# Fitting a helical minibinder to a Polaromonas response regulator

The binder covered a mixed surface on its target, a two-component system response regulator from Polaromonas. Target helices presented a hydrophobic patch edged with aspartates, and the adjoining loops offered glycines among polar and charged side chains. The 77-residue minibinder lay across both regions with its second helix.

Target sequence: MRVKDTHHNTRKGHPSLKVFLVEDNVVLRNIIADALRDIPSVEVLFYADNEISATNWLSSNDSAWDLVVVDLHLKKGSGVGALSWCTTRRPEQRVVVLSGELTDAMRQKCLALRADAVFDKGTEMDDFLNYCKSLAA

Starting binder sequence: MSEIDKQILSNLAKAEAALAAGKKFKKKVEDMAKKVGGKADKAKDRRLQIKMIVSFDNHELFLTEAEELRQIKAAQQ

A model of the two together, with the target as the first chain:
């Protein structure tokens, strides 16, 4: 797992959307991160590939992020744990699920854990990217 | 057939379907890459690559779930 310092921009009028991405497939993570970086004013600050690393970072960095993107299916641990950690957050912070193999029951569980949106990464990637564009606008 | 056997077979069938889907999207990605002087849509190419990778990830997920169920079954004996 890598931690990247934000290229924090102190210039007035151009706050970046700071994204923390929880995804354990390196190739997919890089493609998603590149798609996010194509959006003006979006920065992907940090990655985690497992639940423990994600919750450790989130517990220590409660003001460092604007958007957490969580895959529920992690090889080590569960994205549900990371999502559960985010239920207590500031009103401006957003948490979305971007995951494969989403059943209706899983979607309802994520919403009950206060996910702001839930997206299937195989079929709803454009919807996810549009959501991020709206946040960064 | 026991309930756990049904679950194992269901996961194996899903794994087979996911592998087939992955191969289908892989061919589409390869066909797009072969267009000479092509006007390949960057967004379409990205979507095809994501669908390919997600399909192969789902294949591995279902195989792992089937193996975990086999281990549970073996422990019950």
């Amino acid at each position: 797992m890598r931690v990247k310092d934000t290229h924090h921009n102190t210039r007035k009028g151009h706050p970046s959307l700071k994204v923390f991405l929880v995804e354990d497939n390196v190739v997919l993570r890089n493609i998603i991160a590149d798609a996010l970086r194509d959006i003006p004013s979006v920065e992907v600050l940090f990655y985690a590939d497992n639940e423990i690393s994600a919750t450790n970072w989130l517990s220590s960095n409660d003001s460092a992020w604007d958007l957490v993107v969580v895959d529920l299916h992690l090889k080590k641990g569960s994205g549900v744990g990371a999502l559960s950690w985010c239920t207590t957050r500031r009103p401006e912070q957003r948490v979305v699920v971007l995951s494969g193999e989403l059943t209706d029951a899983m979607r309802q569980k994520c919403l009950a854990l206060r996910a702001d949106a839930v997206f299937d990464k195989g079929t709803e990637m454009d919807d996810f990217l549009n959501y991020c564009k709206s946040l960064a606008a | 057939m026991s309930e756990i056997d049904k679950q194992i077979l269901s996961n194996l069938a899903k794994a087979e379907a996911a592998l087939a889907a992955g191969k289908k999207f892989k061919k589409k990605v390869e066909d797009m890459a072969k267009k000479v002087g092509g006007k390949a849509d960057k967004a379409k190419d990205r979507r095809l690559q994501i669908k390919m990778i997600v399909s192969f990830d789902n294949h591995e997920l279902f195989l792992t779930e089937a193996e975990e169920l086999r281990q549970i079954k073996a422990a019950q004996q």

All structures and outcomes here were computed, and none was measured by experiment. Each round made one or more swaps in the working design, meaning the best binder so far, and was judged against it.

## The acidic rim

The first round tried R46T. The binder's Arg46 had rested on target Ala35 and formed a salt bridge with Asp38. The variant was predicted to bind about as well as the start, which remained the working design. Thr46 only grazed target Ile31 and Ala35, suggesting that the salt bridge had been worth little.

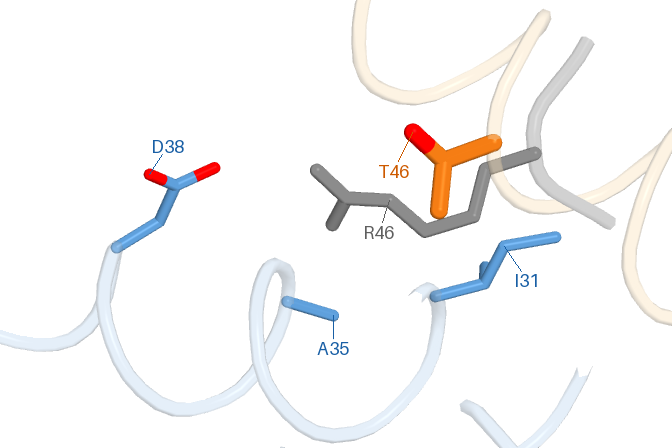
R46T beside target Ile31, Ala35 and Asp38, with the old side chain gray, the new one orange and the target residues blue. Throughout, dashed lines are the polar contacts of just the one model drawn; the text goes by what most predictions agree on, which may be fewer bonds.

R47A removed a binder arginine that paired with target Asp126. It roughly tied with the working design on predicted affinity and was set aside. Ala47 made no lasting contact with the target. Exposed charge pairs compete with water, which may explain why this one was dispensable.

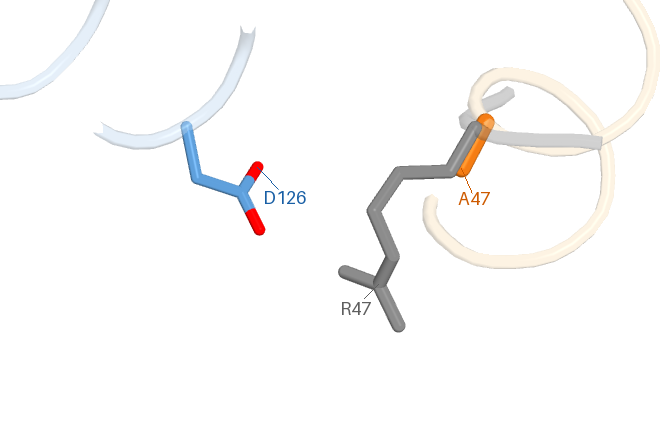
R47A shown with target Asp126.

F62Y added a hydroxyl to the binder ring that lay against target Glu101. Affinity was expected to stay about level, so Phe62 remained. Tyr62 met the same glutamate, and binder Gln49 picked up a contact with target Ile31. Either aromatic ring seemed to serve.

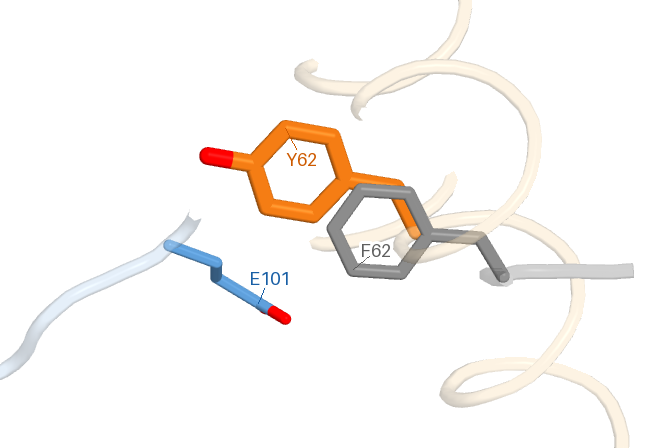
F62Y shown with target Glu101.

## The middle of the binding helix

The fourth round combined I53T and D57E. Binder Ile53 had touched target Val27 and Leu28, while binder Asp57 hydrogen-bonded to target Asn25, close to the like charge of Glu23. The variant was modelled as a weaker binder and was dropped.

Thr53 kept the same neighbours. Glu57 retained the hydrogen bond and gained a salt bridge to target Lys121, but sat near the target's Glu23, Asp24 and Asp71. Charge repulsion or a hydroxyl on the hydrophobic patch could each have been responsible.

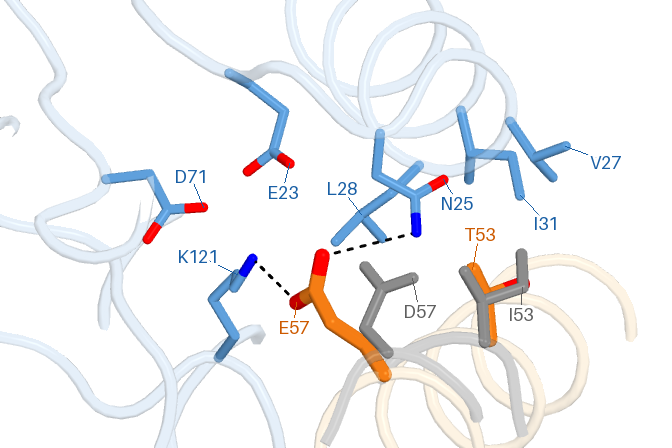
I53T and D57E among target Glu23, Asn25, Val27, Leu28, Asp71 and Lys121.

R46L and V54Q came next, replacing the binder arginine beside target Ala35 and Asp38 and the valine seated on target Lys121 and Gly122. Predicted affinity fell sharply, and neither swap was kept. The variant could not be placed reliably on the target, so there were no contacts to interpret. Glutamine may have been too long for the valine's place, although this round did not separate the swaps.

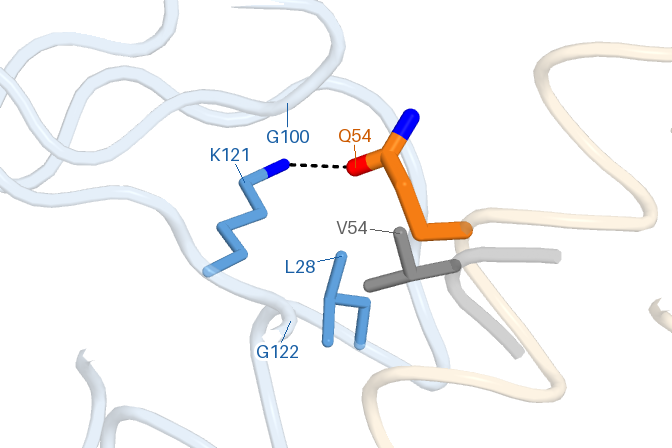
V54Q with target Leu28, Gly100, Lys121 and Gly122.

I53L changed the branching of the binder side chain that touched target Val27 and Leu28. The predicted outcome was a gain of affinity, and Leu53 entered the working design. Its partners were unchanged, so the contacts alone did not explain the gain. Leucine perhaps matched the contour of the patch more closely.

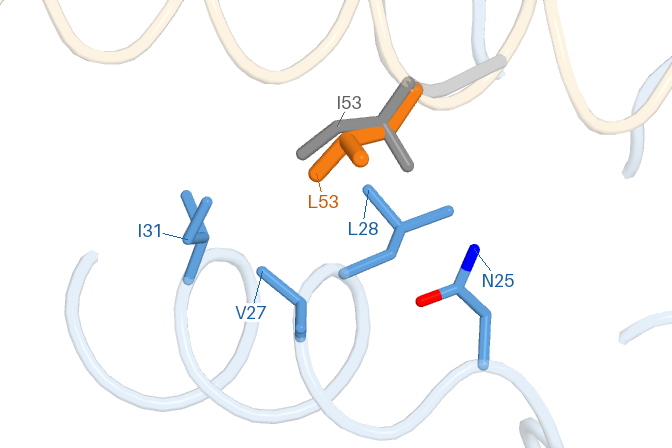
I53L with target Asn25, Val27, Leu28 and Ile31.

V54I added a carbon to binder Val54, which in this design touched target Leu28, Lys121 and Gly122. The variant was computed to bind far more weakly, and valine stayed. Of those partners, Ile54 kept only Lys121. The space against the target loop was probably too tight for even this much extra bulk.

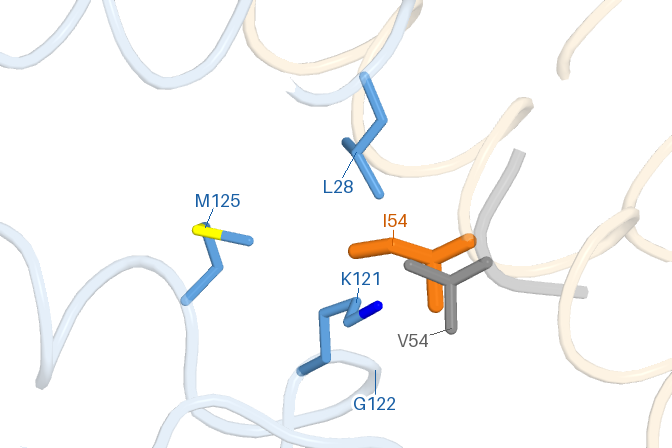
V54I with target Leu28, Lys121, Gly122 and Met125.

## The loops around target Glu101 and Gly122

E65R reversed the charge of binder Glu65, which had no persistent partner on the target. The variant beat the working design on predicted affinity, and Arg65 was carried forward alongside Leu53. The arginine formed a salt bridge with target Glu101, and this pairing of opposite charges likely extended the useful interface along the helix.

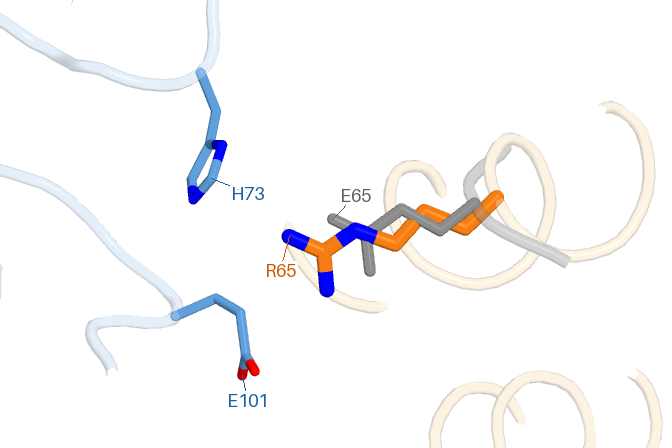
E65R with target His73 and Glu101.

In the ninth round, V54S put a small polar residue where the binder's valine met target Lys121 and Gly122. The variant was expected to hold about the same affinity and was not adopted. Ser54 merely brushed target Gly100, Lys121 and Gly122. The site apparently tolerated a loose fit more readily than a crowded one.

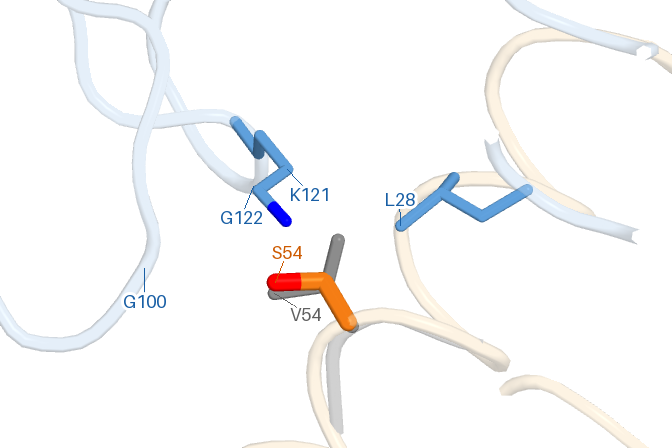
V54S with target Leu28, Gly100, Lys121 and Gly122.

## Along the helix face

I50L and L61V were made together. Binder Ile50 had nestled among target Leu28, Ile31 and Met125, and binder Leu61 had reached target His73 and Glu101. Set against the working design, this was a much weaker predicted binder, and it was discarded.

Leu50 lost target Leu28, and Val61 lost target Glu101. Elsewhere, binder Lys51 lost its hydrogen bond to target Gly122, and binder Val54 slipped off that glycine. Binder Leu53 gained target Ile31, while binder Asp57 approached the like charges of target Asp24 and Asp71. Such scattered changes suggested that the helix had shifted, though neither swap could be singled out.

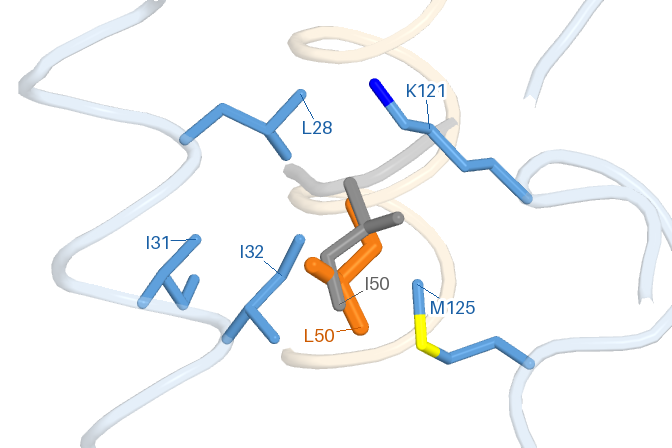
I50L with target Leu28, Ile31, Ile32, Lys121 and Met125.

The next round paired K51Y with L61H. Binder Lys51 had donated a hydrogen bond to the backbone of target Gly122, and binder Leu61 again lay against target His73 and Glu101. Computed affinity decreased, leaving the working design unchanged.

Tyr51 leaned on target Gly122 and Met125, and His61 hydrogen-bonded to target Glu101. However, binder Arg65 lost its salt bridge, and the binder's Ile50 and Asp57 lost packing against target Leu28 and Asn25, respectively. The new contacts apparently did not make up for those displaced.

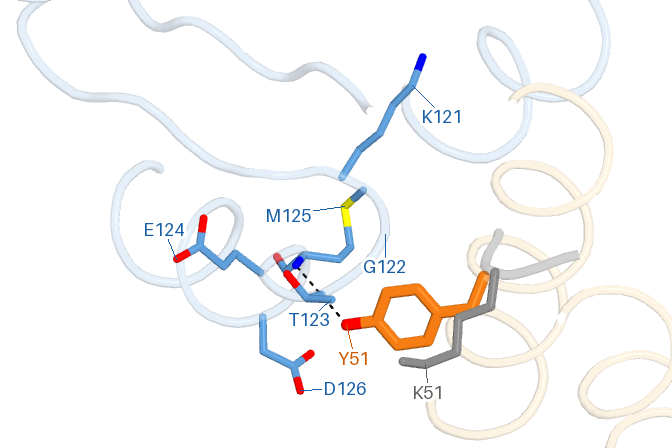
K51Y beside the target stretch from Lys121 to Asp126.

F62S removed the binder ring lying against target Glu101. The prediction was a loss of affinity, so Phe62 was retained. Ser62 scarcely reached the glutamate, and binder Lys51 lost its hydrogen bond to target Gly122. Since tyrosine had been tolerated, this position probably needed a broad side chain.

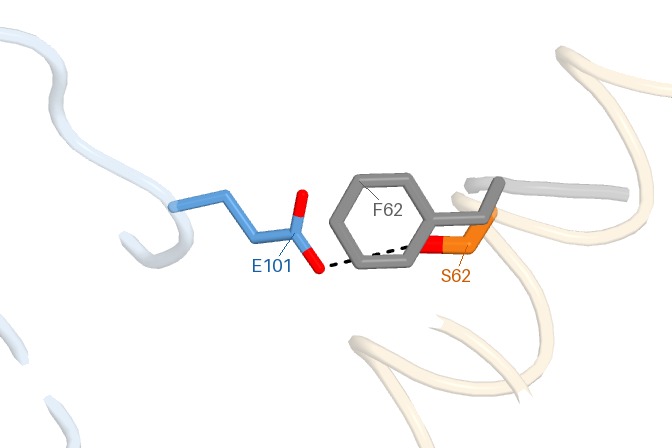
F62S shown with target Glu101.

## The centre and its flanks

R46Q and V54T shared the thirteenth round. Binder Arg46 had contacted target Ile31 and Ala35 while pairing with Asp38, and binder Val54 had sat on target Lys121 and Gly122. The variant was predicted to bind better, and both swaps joined the working design.

Gln46 kept the hydrophobic contacts without the salt bridge, and Thr54, close to valine in size, rested on target Lys121. Binder Arg47 now lay along target Met125 and Asp126, and binder Ile50 reached target Ile32. Closer seating against the target helices may explain the gain, but the credit belonged to the pair.

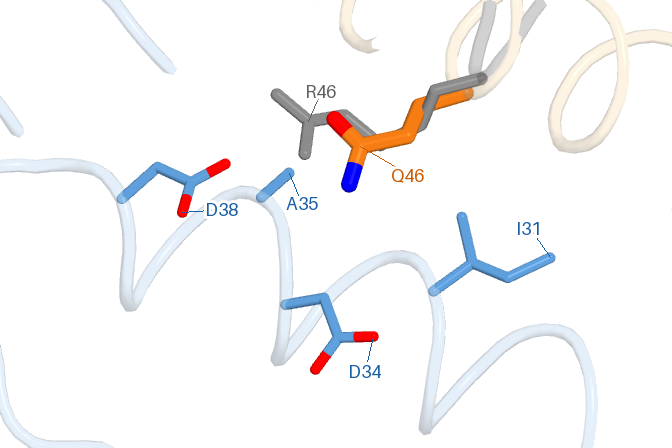
R46Q with target Ile31, Asp34, Ala35 and Asp38.

T54E replaced the binder threonine touching target Lys121 with a glutamate. It lost heavily on predicted affinity and was rejected. No trustworthy bound arrangement emerged. A charge pair with the lysine might have seemed plausible, but the longer side chain probably did not fit.

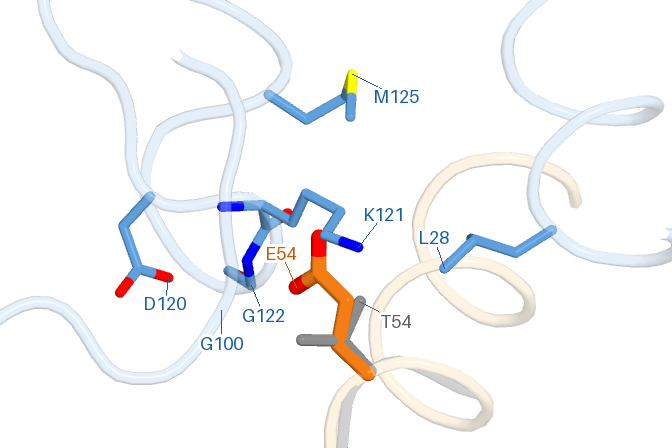
T54E laid onto the earlier design's pose, with target Leu28, Gly100, Asp120, Lys121, Gly122 and Met125.

E60N neutralized binder Glu60, which had only skimmed target Lys75. The variant was expected to keep roughly the same affinity, and Glu60 stayed. Asn60 had no consistent target contact, as would suit a position at the margin of the interface.

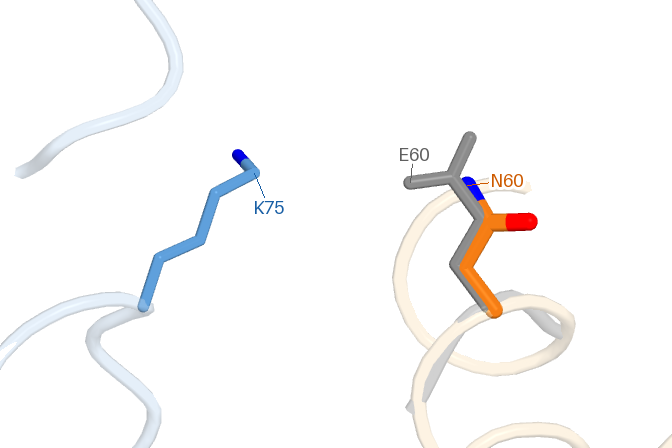
E60N shown with target Lys75.

T54H and R65H placed histidines where the binder's threonine met target Lys121 and its arginine paired with target Glu101. The variant was modelled as a far weaker binder and was not kept. Its position on the target was too uncertain to assign contacts. Crowding at binder position 54 and loss of the salt bridge were both plausible causes.

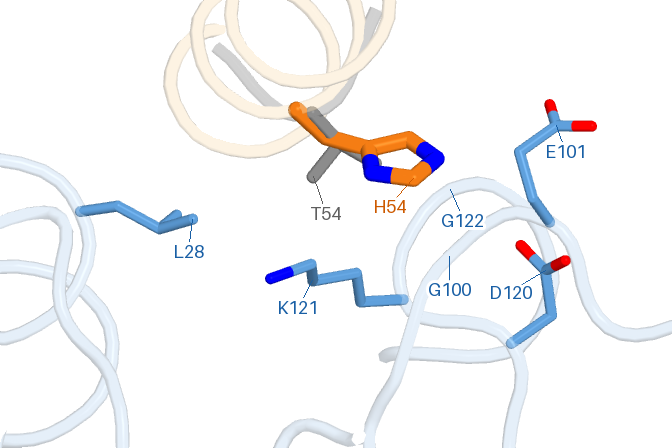
T54H with target Leu28, Gly100, Glu101, Asp120, Lys121 and Gly122.

## The whole interface

The best design of the series carried R46Q, I53L, V54T and E65R. It ranked far above the start in predicted binding, and its interface was modelled with confidence.

Final binder sequence: MSEIDKQILSNLAKAEAALAAGKKFKKKVEDMAKKVGGKADKAKDQRLQIKMLTSFDNHELFLTRAEELRQIKAAQQ

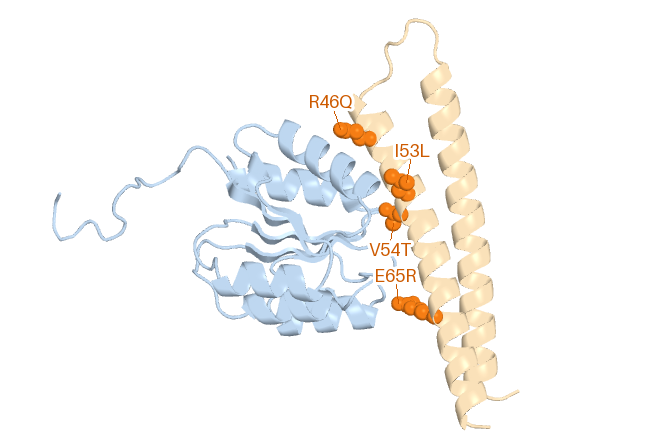
The final complex, with the target pale blue, the binder pale orange and the side chains changed by R46Q, I53L, V54T and E65R as orange spheres.

The predictions favored a helix with a hydrophobic centre, in which binder Ile50 and Leu53 covered the target's Val27, Leu28, Ile31, Ile32 and Met125. Around target Glu101, they favored an aromatic ring at binder position 62 and arginine at 65. The binder's Ile50, Lys51, Asp57 and Leu61 looked worth preserving, although each was changed only in a paired swap. Salt bridges from binder positions 46 and 47 appeared individually dispensable, and position 60 seemed to matter little.

At binder position 54, the predictions favored a small side chain: valine, serine or, together with Gln46, threonine. They argued most strongly against anything larger there. More tentatively, they argued against combining a polar residue at binder position 53 with a longer acid at 57, near the target's cluster of negative charges.